# Substitutions in a minibinder against an HTH iclR-type domain-containing protein

The target is an HTH iclR-type domain-containing protein from Betaproteobacteria.

Target sequence: MNQIYLRYLVLAEALRKSNIDLSGIDDVGKKLLEAIAIRSAQGQPLVVTQTMELSDIASPATIHRRIGILLKAGLIQVQQTEQNQKIKFLVPTQMSIDYFDKLGKLMTSAMRT

Starting binder sequence: SRLEEKMLKIIDKYAKTPEIREALIRAARIYIEDAEEFEEDEESRELMEEIAMEFFMYTVKRIVKKLSQ

This is the structural model for those sequences.
Amino acid sequence: MNQIYLRYLVLAEALRKSNIDLSGIDDVGKKLLEAIAIRSAQGQPLVVTQTMELSDIASPATIHRRIGILLKAGLIQVQQTEQNQKIKFLVPTQMSIDYFDKLGKLMTSAMRT
Amino acid sequence: SRLEEKMLKIIDKYAKTPEIREALIRAARIYIEDAEEFEEDEESRELMEEIAMEFFMYTVKRIVKKLSQ
Repeated sequence: MNQIYLRYLVLAEALRKSNIDLSGIDDVGKKLLEAIAIRSAQGQPLVVTQTMELSDIASPATIHRRIGILLKAGLIQVQQTEQNQKIKFLVPTQMSIDYFDKLGKLMTSAMRT
Repeated sequence: SRLEEKMLKIIDKYAKTPEIREALIRAARIYIEDAEEFEEDEESRELMEEIAMEFFMYTVKRIVKKLSQ
């Protein structure tokens, strides 16, 4: 019968048992990292000032603190253009990409099993 | 600190009532404390202070708009 819900359950169990973790990053920080990574993958990276308006994630003060935590952890980086160095884009680092790749491999494995 | 001095000048410029001034001081303290706890190299700390100023200016504009109506 319905393989979709069973694959979801296998994925959920694999995530709970995995050692894939972002040490020192809470749920708000993970949501912010995901938003940054998604926008970067779409070719429309988030500007720092745009993160202030992500009220569904957290208040501006909380987002500011989580930007600092993500930068210190090496999970995001700032990019600036030569045309306007006042604009700060937030993009994921290779460390973040490796983390998401590990999660993606778990998802692929769960979809086969 | 230099970030604190810059924020105080902005507070003095925009705080037209004691209520607004008090709200701006509370906001500045949050962003200053977060930026000053960022203990990486000097270039990284300066970047975080620039980000803190951007967040503070956003907050100033919203507080002034709300409390001036």

Structures and outcomes are computed rather than measured, with each effect drawn from a comparison of predicted interfaces.

## 1. Y31->N and E54->D

The predicted effect of Y31->N with E54->D on binding is strongly detrimental. On binder helix 2, Y31 lies against target A61 and H64, whereas the smaller N31 hydrogen-bonds to H64 but leaves A61. On helix 3, D54 keeps the salt bridge to target K88 and meets target T49. Binder E37 also loses its bridge to target R65. Lost aromatic packing is a plausible cause, though the two substitutions are not separated. The starting design remains the running best.

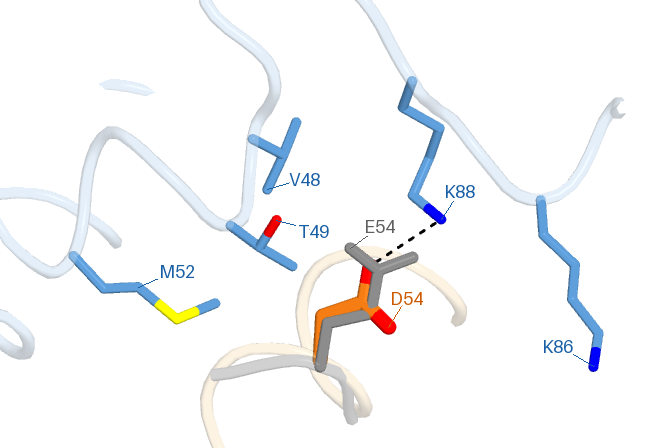
E54->D near target V48, T49 and K88, with the old side chain gray, the new one orange and target residues blue. Here and below, any dashes link polar atoms that lie close in one sampled model; a bond that most other predictions lack is treated as absent in the text.

## 2. I51->L

In terms of predicted binding, I51->L is neither a gain nor a loss relative to the running best. Both isomers reach from helix 3 to target V48 and K88, which suggests that the branching matters little. I51 stays.

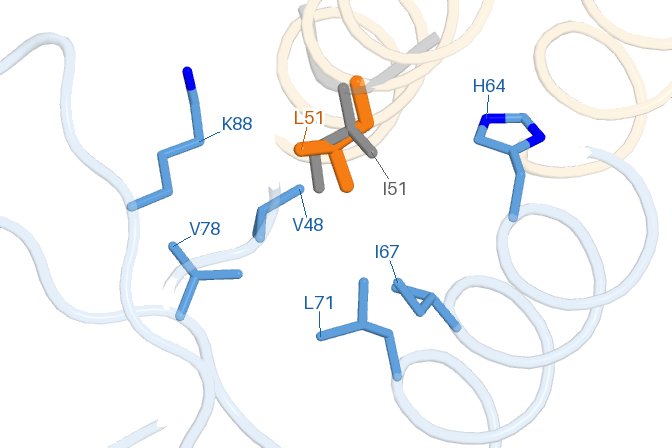
I51->L among target V48, H64, I67 and K88.

## 3. E40->L

The computed affinity of the E40->L variant, set against the running best, comes out ahead. In the loop between binder helices 2 and 3, E40 touches only target K72, while L40 also covers target L71. Nearby, binder S44 reaches target L71, the backbone of binder E39 hydrogen-bonds to target K72, and binder F38 trades target L71 for I69. A nonpolar side chain probably suits the patch formed by the target's leucine and the hydrocarbon stem of its lysine. L40 is carried forward.

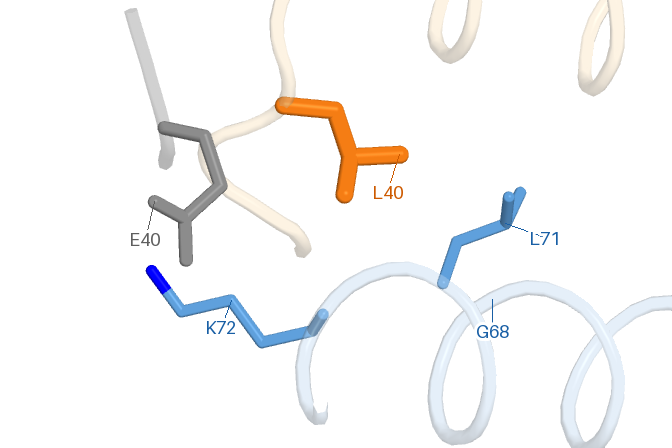
E40->L beside target G68, L71 and K72.

## 4. L40->F

Binding after L40->F is predicted to be weaker. The ring still meets target L71 and K72, but the contacts of helix 3 rearrange. Binder S44 and L47 leave target L71 and L90, respectively, and binder E46 loses a salt bridge to target K88 as binder E54 gains one. Phenylalanine may be too bulky to let its neighbors settle as before. L40 stays.

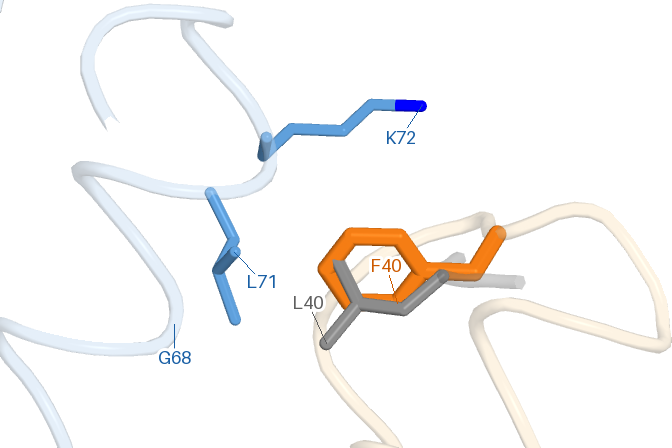
L40->F beside target G68, L71 and K72.

## 5. E39->K and A52->P

With E39->K and A52->P in place, modelled binding is weaker than for the running best. Binder loop residue 39 loses its backbone hydrogen bond to target K72. P52 touches target H64 as alanine does, but the binder shifts and its E37 no longer pairs with target R65. Proline may distort helix 3, or the new lysine may be repelled by target K72. Neither substitution is kept.

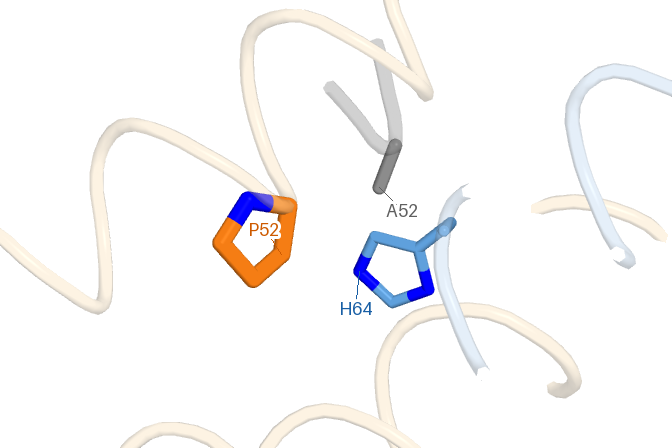
A52->P next to target H64.

## 6. E50->R and E54->Q

The effect of E50->R with E54->Q on binding is computed to be favorable. On helix 3, E54 only grazes target T49, whereas Q54 rests against it and hydrogen-bonds to target T51 and the backbone of target V48. R50 gives up a salt bridge to target K88, now a nearby like charge, but hydrogen-bonds to the backbone of target K86. Unlike glutamate, both new side chains can donate hydrogen bonds, which may explain the joint gain. Both are carried forward.

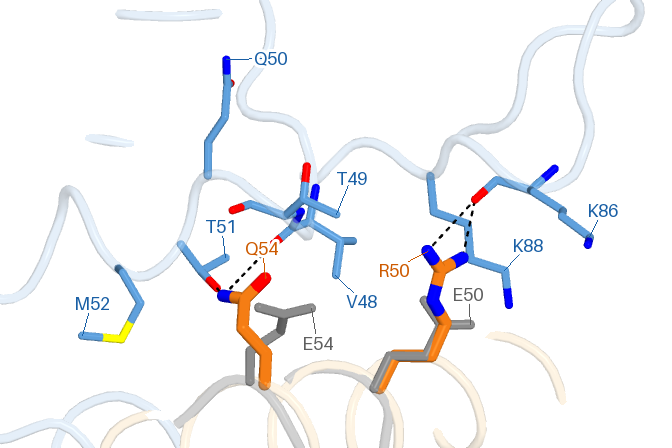
E50->R and E54->Q with target V48, T49, T51, K86 and K88.

## 7. L40->E and Q54->E

In terms of expected binding, L40->E with Q54->E is a large step backward from the running best. The restored E40 holds neither target L71 nor K72, and E54 exchanges its hydrogen bonds to target V48 and T51 for a salt bridge to target K88. That charge pair apparently cannot make up for the lost packing and hydrogen bonds together. L40 and Q54 stay.

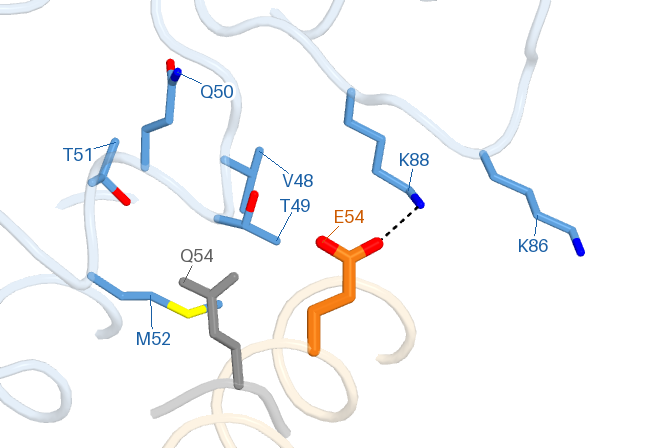
Q54->E near target V48, T49, T51 and K88.

## 8. Y31->E, F38->Y and E46->A

The predicted affinity of the variant with Y31->E, F38->Y and E46->A comes out far behind the running best. Beforehand, binder Y31 covers target A61 and H64, loop residue F38 lies across target R65, G68, I69 and K72, and E46 on helix 3 pairs with target K88. The variant cannot be placed reliably, so there are no new contacts to explain the loss. It is set aside.

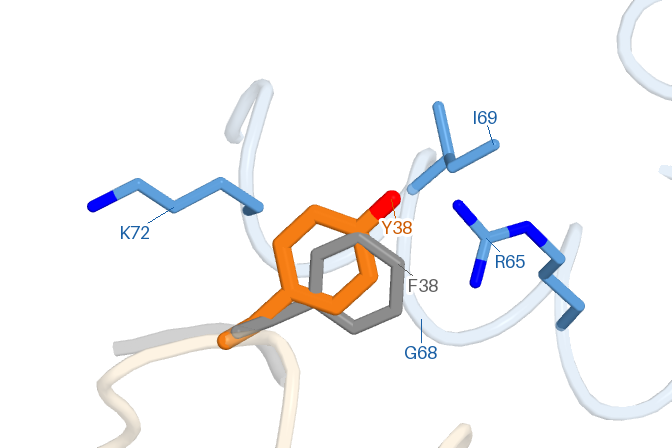
F38->Y laid onto the earlier design's pose, with target R65, G68, I69 and K72.

## 9. Y31->A, D34->Q and F55->Y

Binding after Y31->A, D34->Q and F55->Y is computed to be much weaker. Binder helix 2 loses the ring at 31 and the charge at 34 that pairs with target R65. On helix 3, a hydroxyl is added where F55 nestles among target T51, M52, P60, I63 and H64, a largely nonpolar setting. Any of these could hurt, but the modelled complex is too uncertain to say which. None is kept.

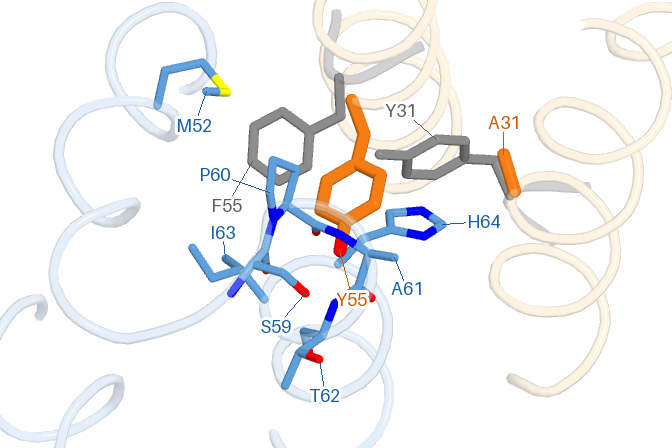
F55->Y and Y31->A laid onto the earlier design's pose, with target M52, P60, A61, I63 and H64.

## 10. I51->L

With I51->L in place on the updated background, predicted binding is about the same as for the running best. Binder I51 now touches target T51, H64 and I67, and leucine retains T51 and I67. The site again seems to accept either shape, and I51 stays.

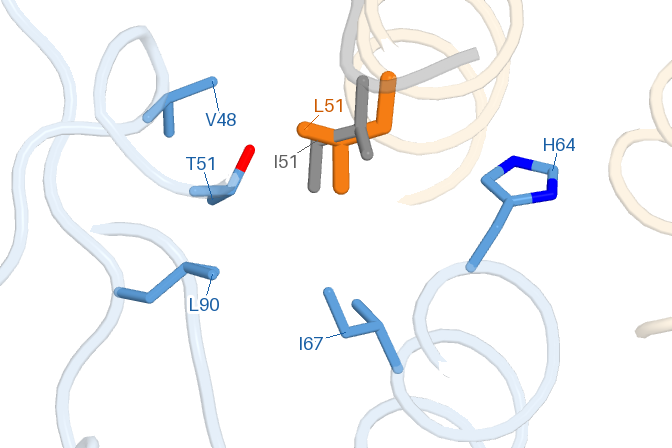
I51->L among target V48, T51, H64 and I67.

## 11. E43->D, L47->F and I51->M

The modelled effect of E43->D, L47->F and I51->M on binding is favorable. All three sit on helix 3. F47 keeps leucine's contacts with target V48, V78 and L90, leaves target L71, and adds target V47, T51, K88 and F89. D43 swaps a hydrogen bond to target Q80 for contact with target V78 and a salt bridge to K88. M51 has the same partners as isoleucine. Fuller packing by the ring is a reasonable explanation, but the gain belongs to the set, and all three are carried forward.

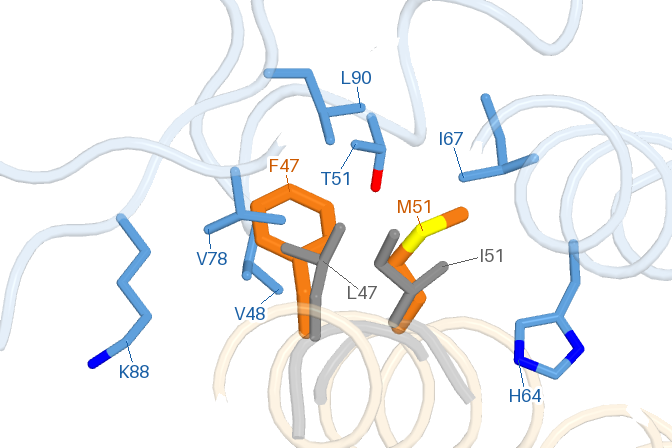
L47->F and I51->M among target V48, T51, I67, V78, K88 and L90.

## 12. E37->L and F47->Q

In terms of computed binding, E37->L with F47->Q is a long step backward from the running best. On helix 2, L37 cannot form glutamate's salt bridge and only brushes target R65. Of the ring's partners, Q47 retains just target V78, and binder D43 loses its hold on target V78 and K88. A polar amide probably fills this hydrophobic pocket poorly, though the lost charge pair may contribute too. E37 and F47 stay.

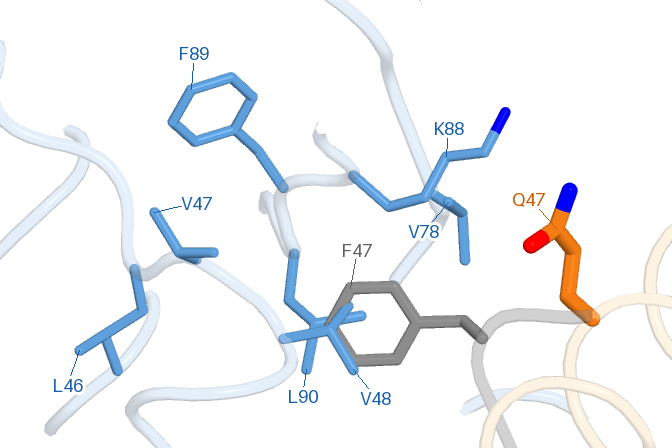
F47->Q among target V47, V48, V78, K88, F89 and L90.

## 13. D34->L and M51->R

Set against the running best, the expected affinity of the variant with D34->L and M51->R falls far behind. Leucine removes a charge on helix 2 that pairs with target R65, and arginine puts one where binder M51 fits against target T51, H64 and I67. Burying that charge could be costly, but no trustworthy bound arrangement emerges to confirm it. Both are discarded.

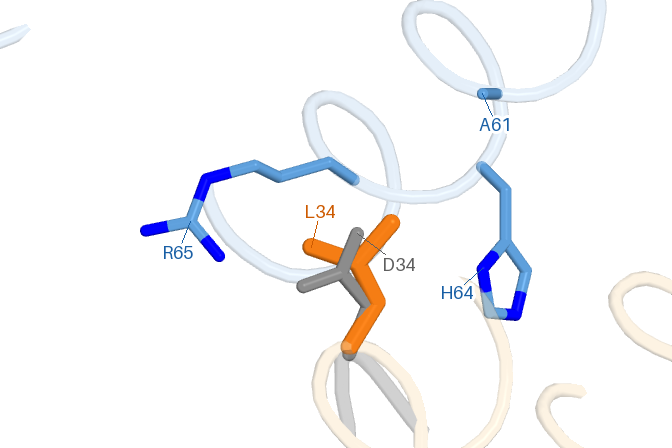
D34->L laid onto the earlier design's pose, with target A61, H64 and R65.

## 14. I30->T, Y31->P and L40->M

Binding after I30->T, Y31->P and L40->M is predicted to be far weaker. In the running best, binder I30 scarcely reaches target A61, Y31 both contacts that residue and hydrogen-bonds to its backbone, and L40 covers target L71 and K72. Proline removes the ring and may disrupt helix 2, although the variant's placement is too doubtful to assign a cause. The running best is unchanged.

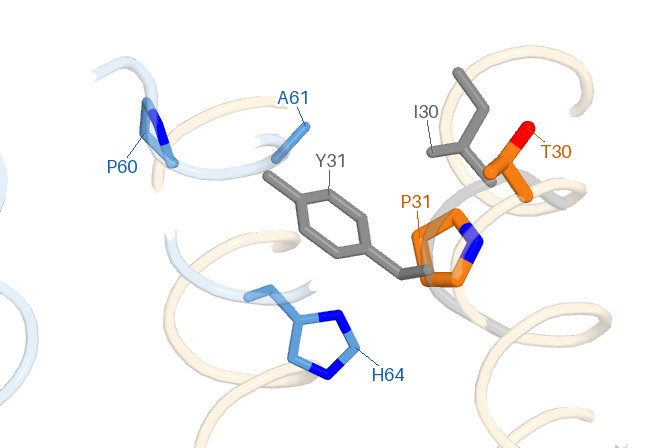
Y31->P and I30->T laid onto the earlier design's pose, with target P60, A61 and H64.

## 15. E46->Y

With E46->Y in place, computed binding roughly matches the running best. The tyrosine on helix 3 still leans on target K88 but forms no salt bridge. That bridge may be dispensable because binder D43 pairs with the same lysine. E46 stays.

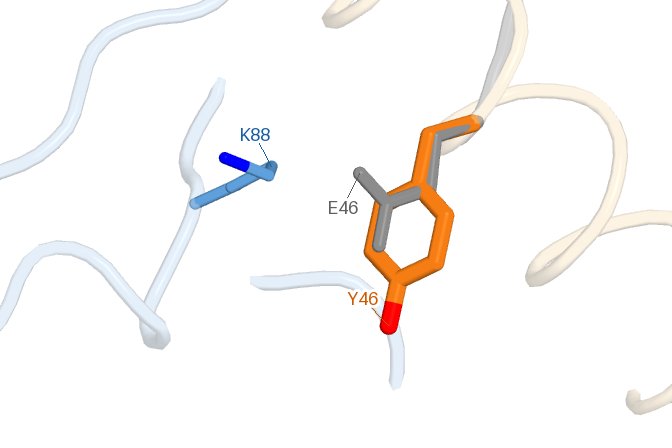
E46->Y next to target K88.

## 16. Y31->Q

The predicted effect of Y31->Q on binding is detrimental. Glutamine loses the packing and hydrogen bond at target A61 and only skims target H64, which also loses contact with binder A52. This substitution isolates position 31 and suggests that a flexible amide cannot replace tyrosine's broad ring and hydroxyl. Y31 stays.

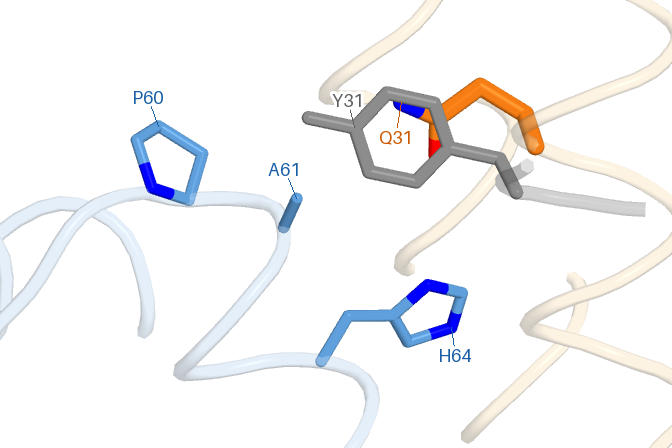
Y31->Q near target P60, A61 and H64.

## 17. R50->H

In terms of modelled binding, R50->H is neither a gain nor a loss. Either side chain on helix 3 rests against target V48, so arginine itself does not appear essential in this background. R50 stays.

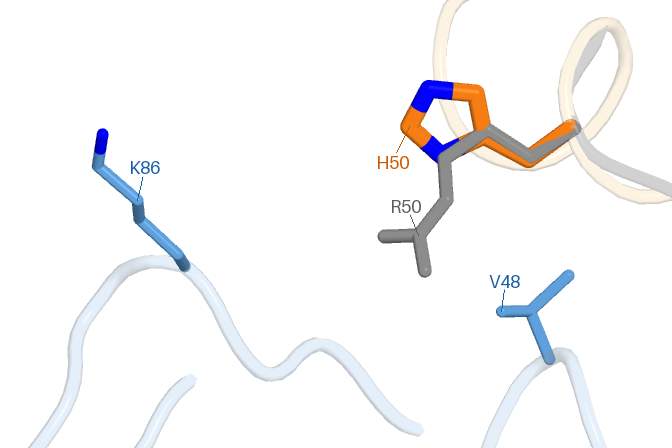
R50->H near target V48 and K86.

## 18. D34->E and F38->M

The computed affinity of the variant with D34->E and F38->M comes out even with the running best. On helix 2, E34 replaces the salt bridge to target R65 with hydrogen bonds to its backbone and to target H64. In the loop, M38 keeps target G68 but leaves I69 and K72. The new bonds may offset the losses, or both substitutions may matter little. Neither is kept.

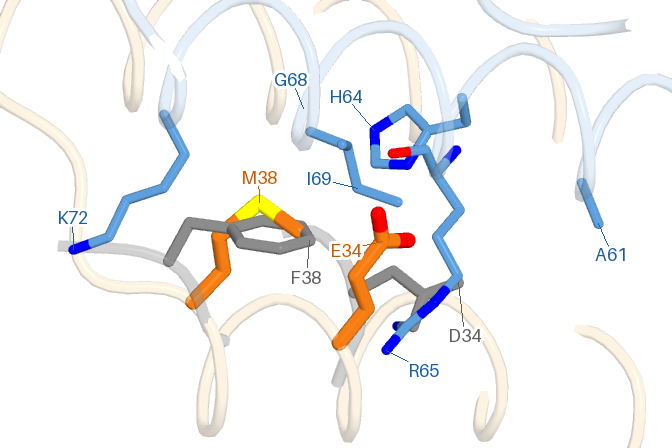
F38->M and D34->E with target H64, R65, G68, I69 and K72.

## The overall best design

The overall best is variant 11, which carries E40->L, E43->D, L47->F, E50->R, I51->M and E54->Q. It is predicted to bind far better than the starting design, and its interface is modelled with confidence.

Final binder sequence: SRLEEKMLKIIDKYAKTPEIREALIRAARIYIEDAEEFELDEDSREFMERMAMQFFMYTVKRIVKKLSQ

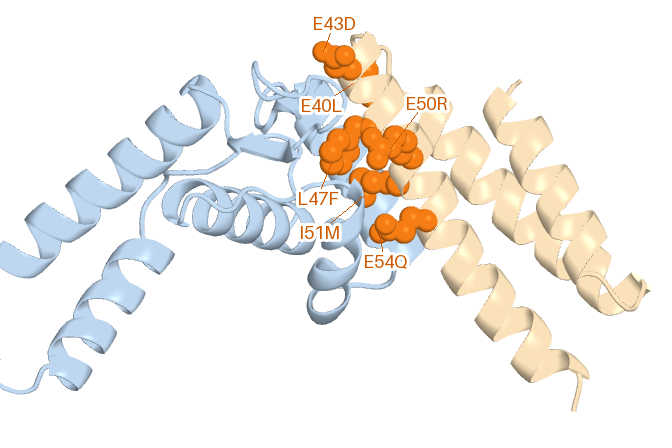
The whole final complex, with the target pale blue, the binder pale orange and side chains that differ from the start as orange spheres.

## What this target wants from a binder

The predictions favor a hydrophobic face on binder helix 3. F47 fills the pocket around target V48, V78 and L90, binder M48 and M51 meet target H64 and I67, and binder F55 and Y58 cover target M52 and P60. Single substitutions support tyrosine at binder position 31, against target A61 and H64, and leucine over glutamate or phenylalanine at 40, against target L71 and K72.

Around this core, the favored design has glutamine at 54 to hydrogen-bond with target V48 and T51, acids at 34 and 37 facing target R65, and aspartate at 43 facing target K88. These preferences rest on combined substitutions. Binder position 46 tolerates tyrosine, 50 tolerates histidine, and 51 accepts several aliphatic side chains.

The predictions argue against removing the ring at 31 or placing an acid or a bulky ring at 40. Less certainly, since each comes with other substitutions, they disfavor polar or charged groups at 47, 51 and 55, and proline within either interface helix.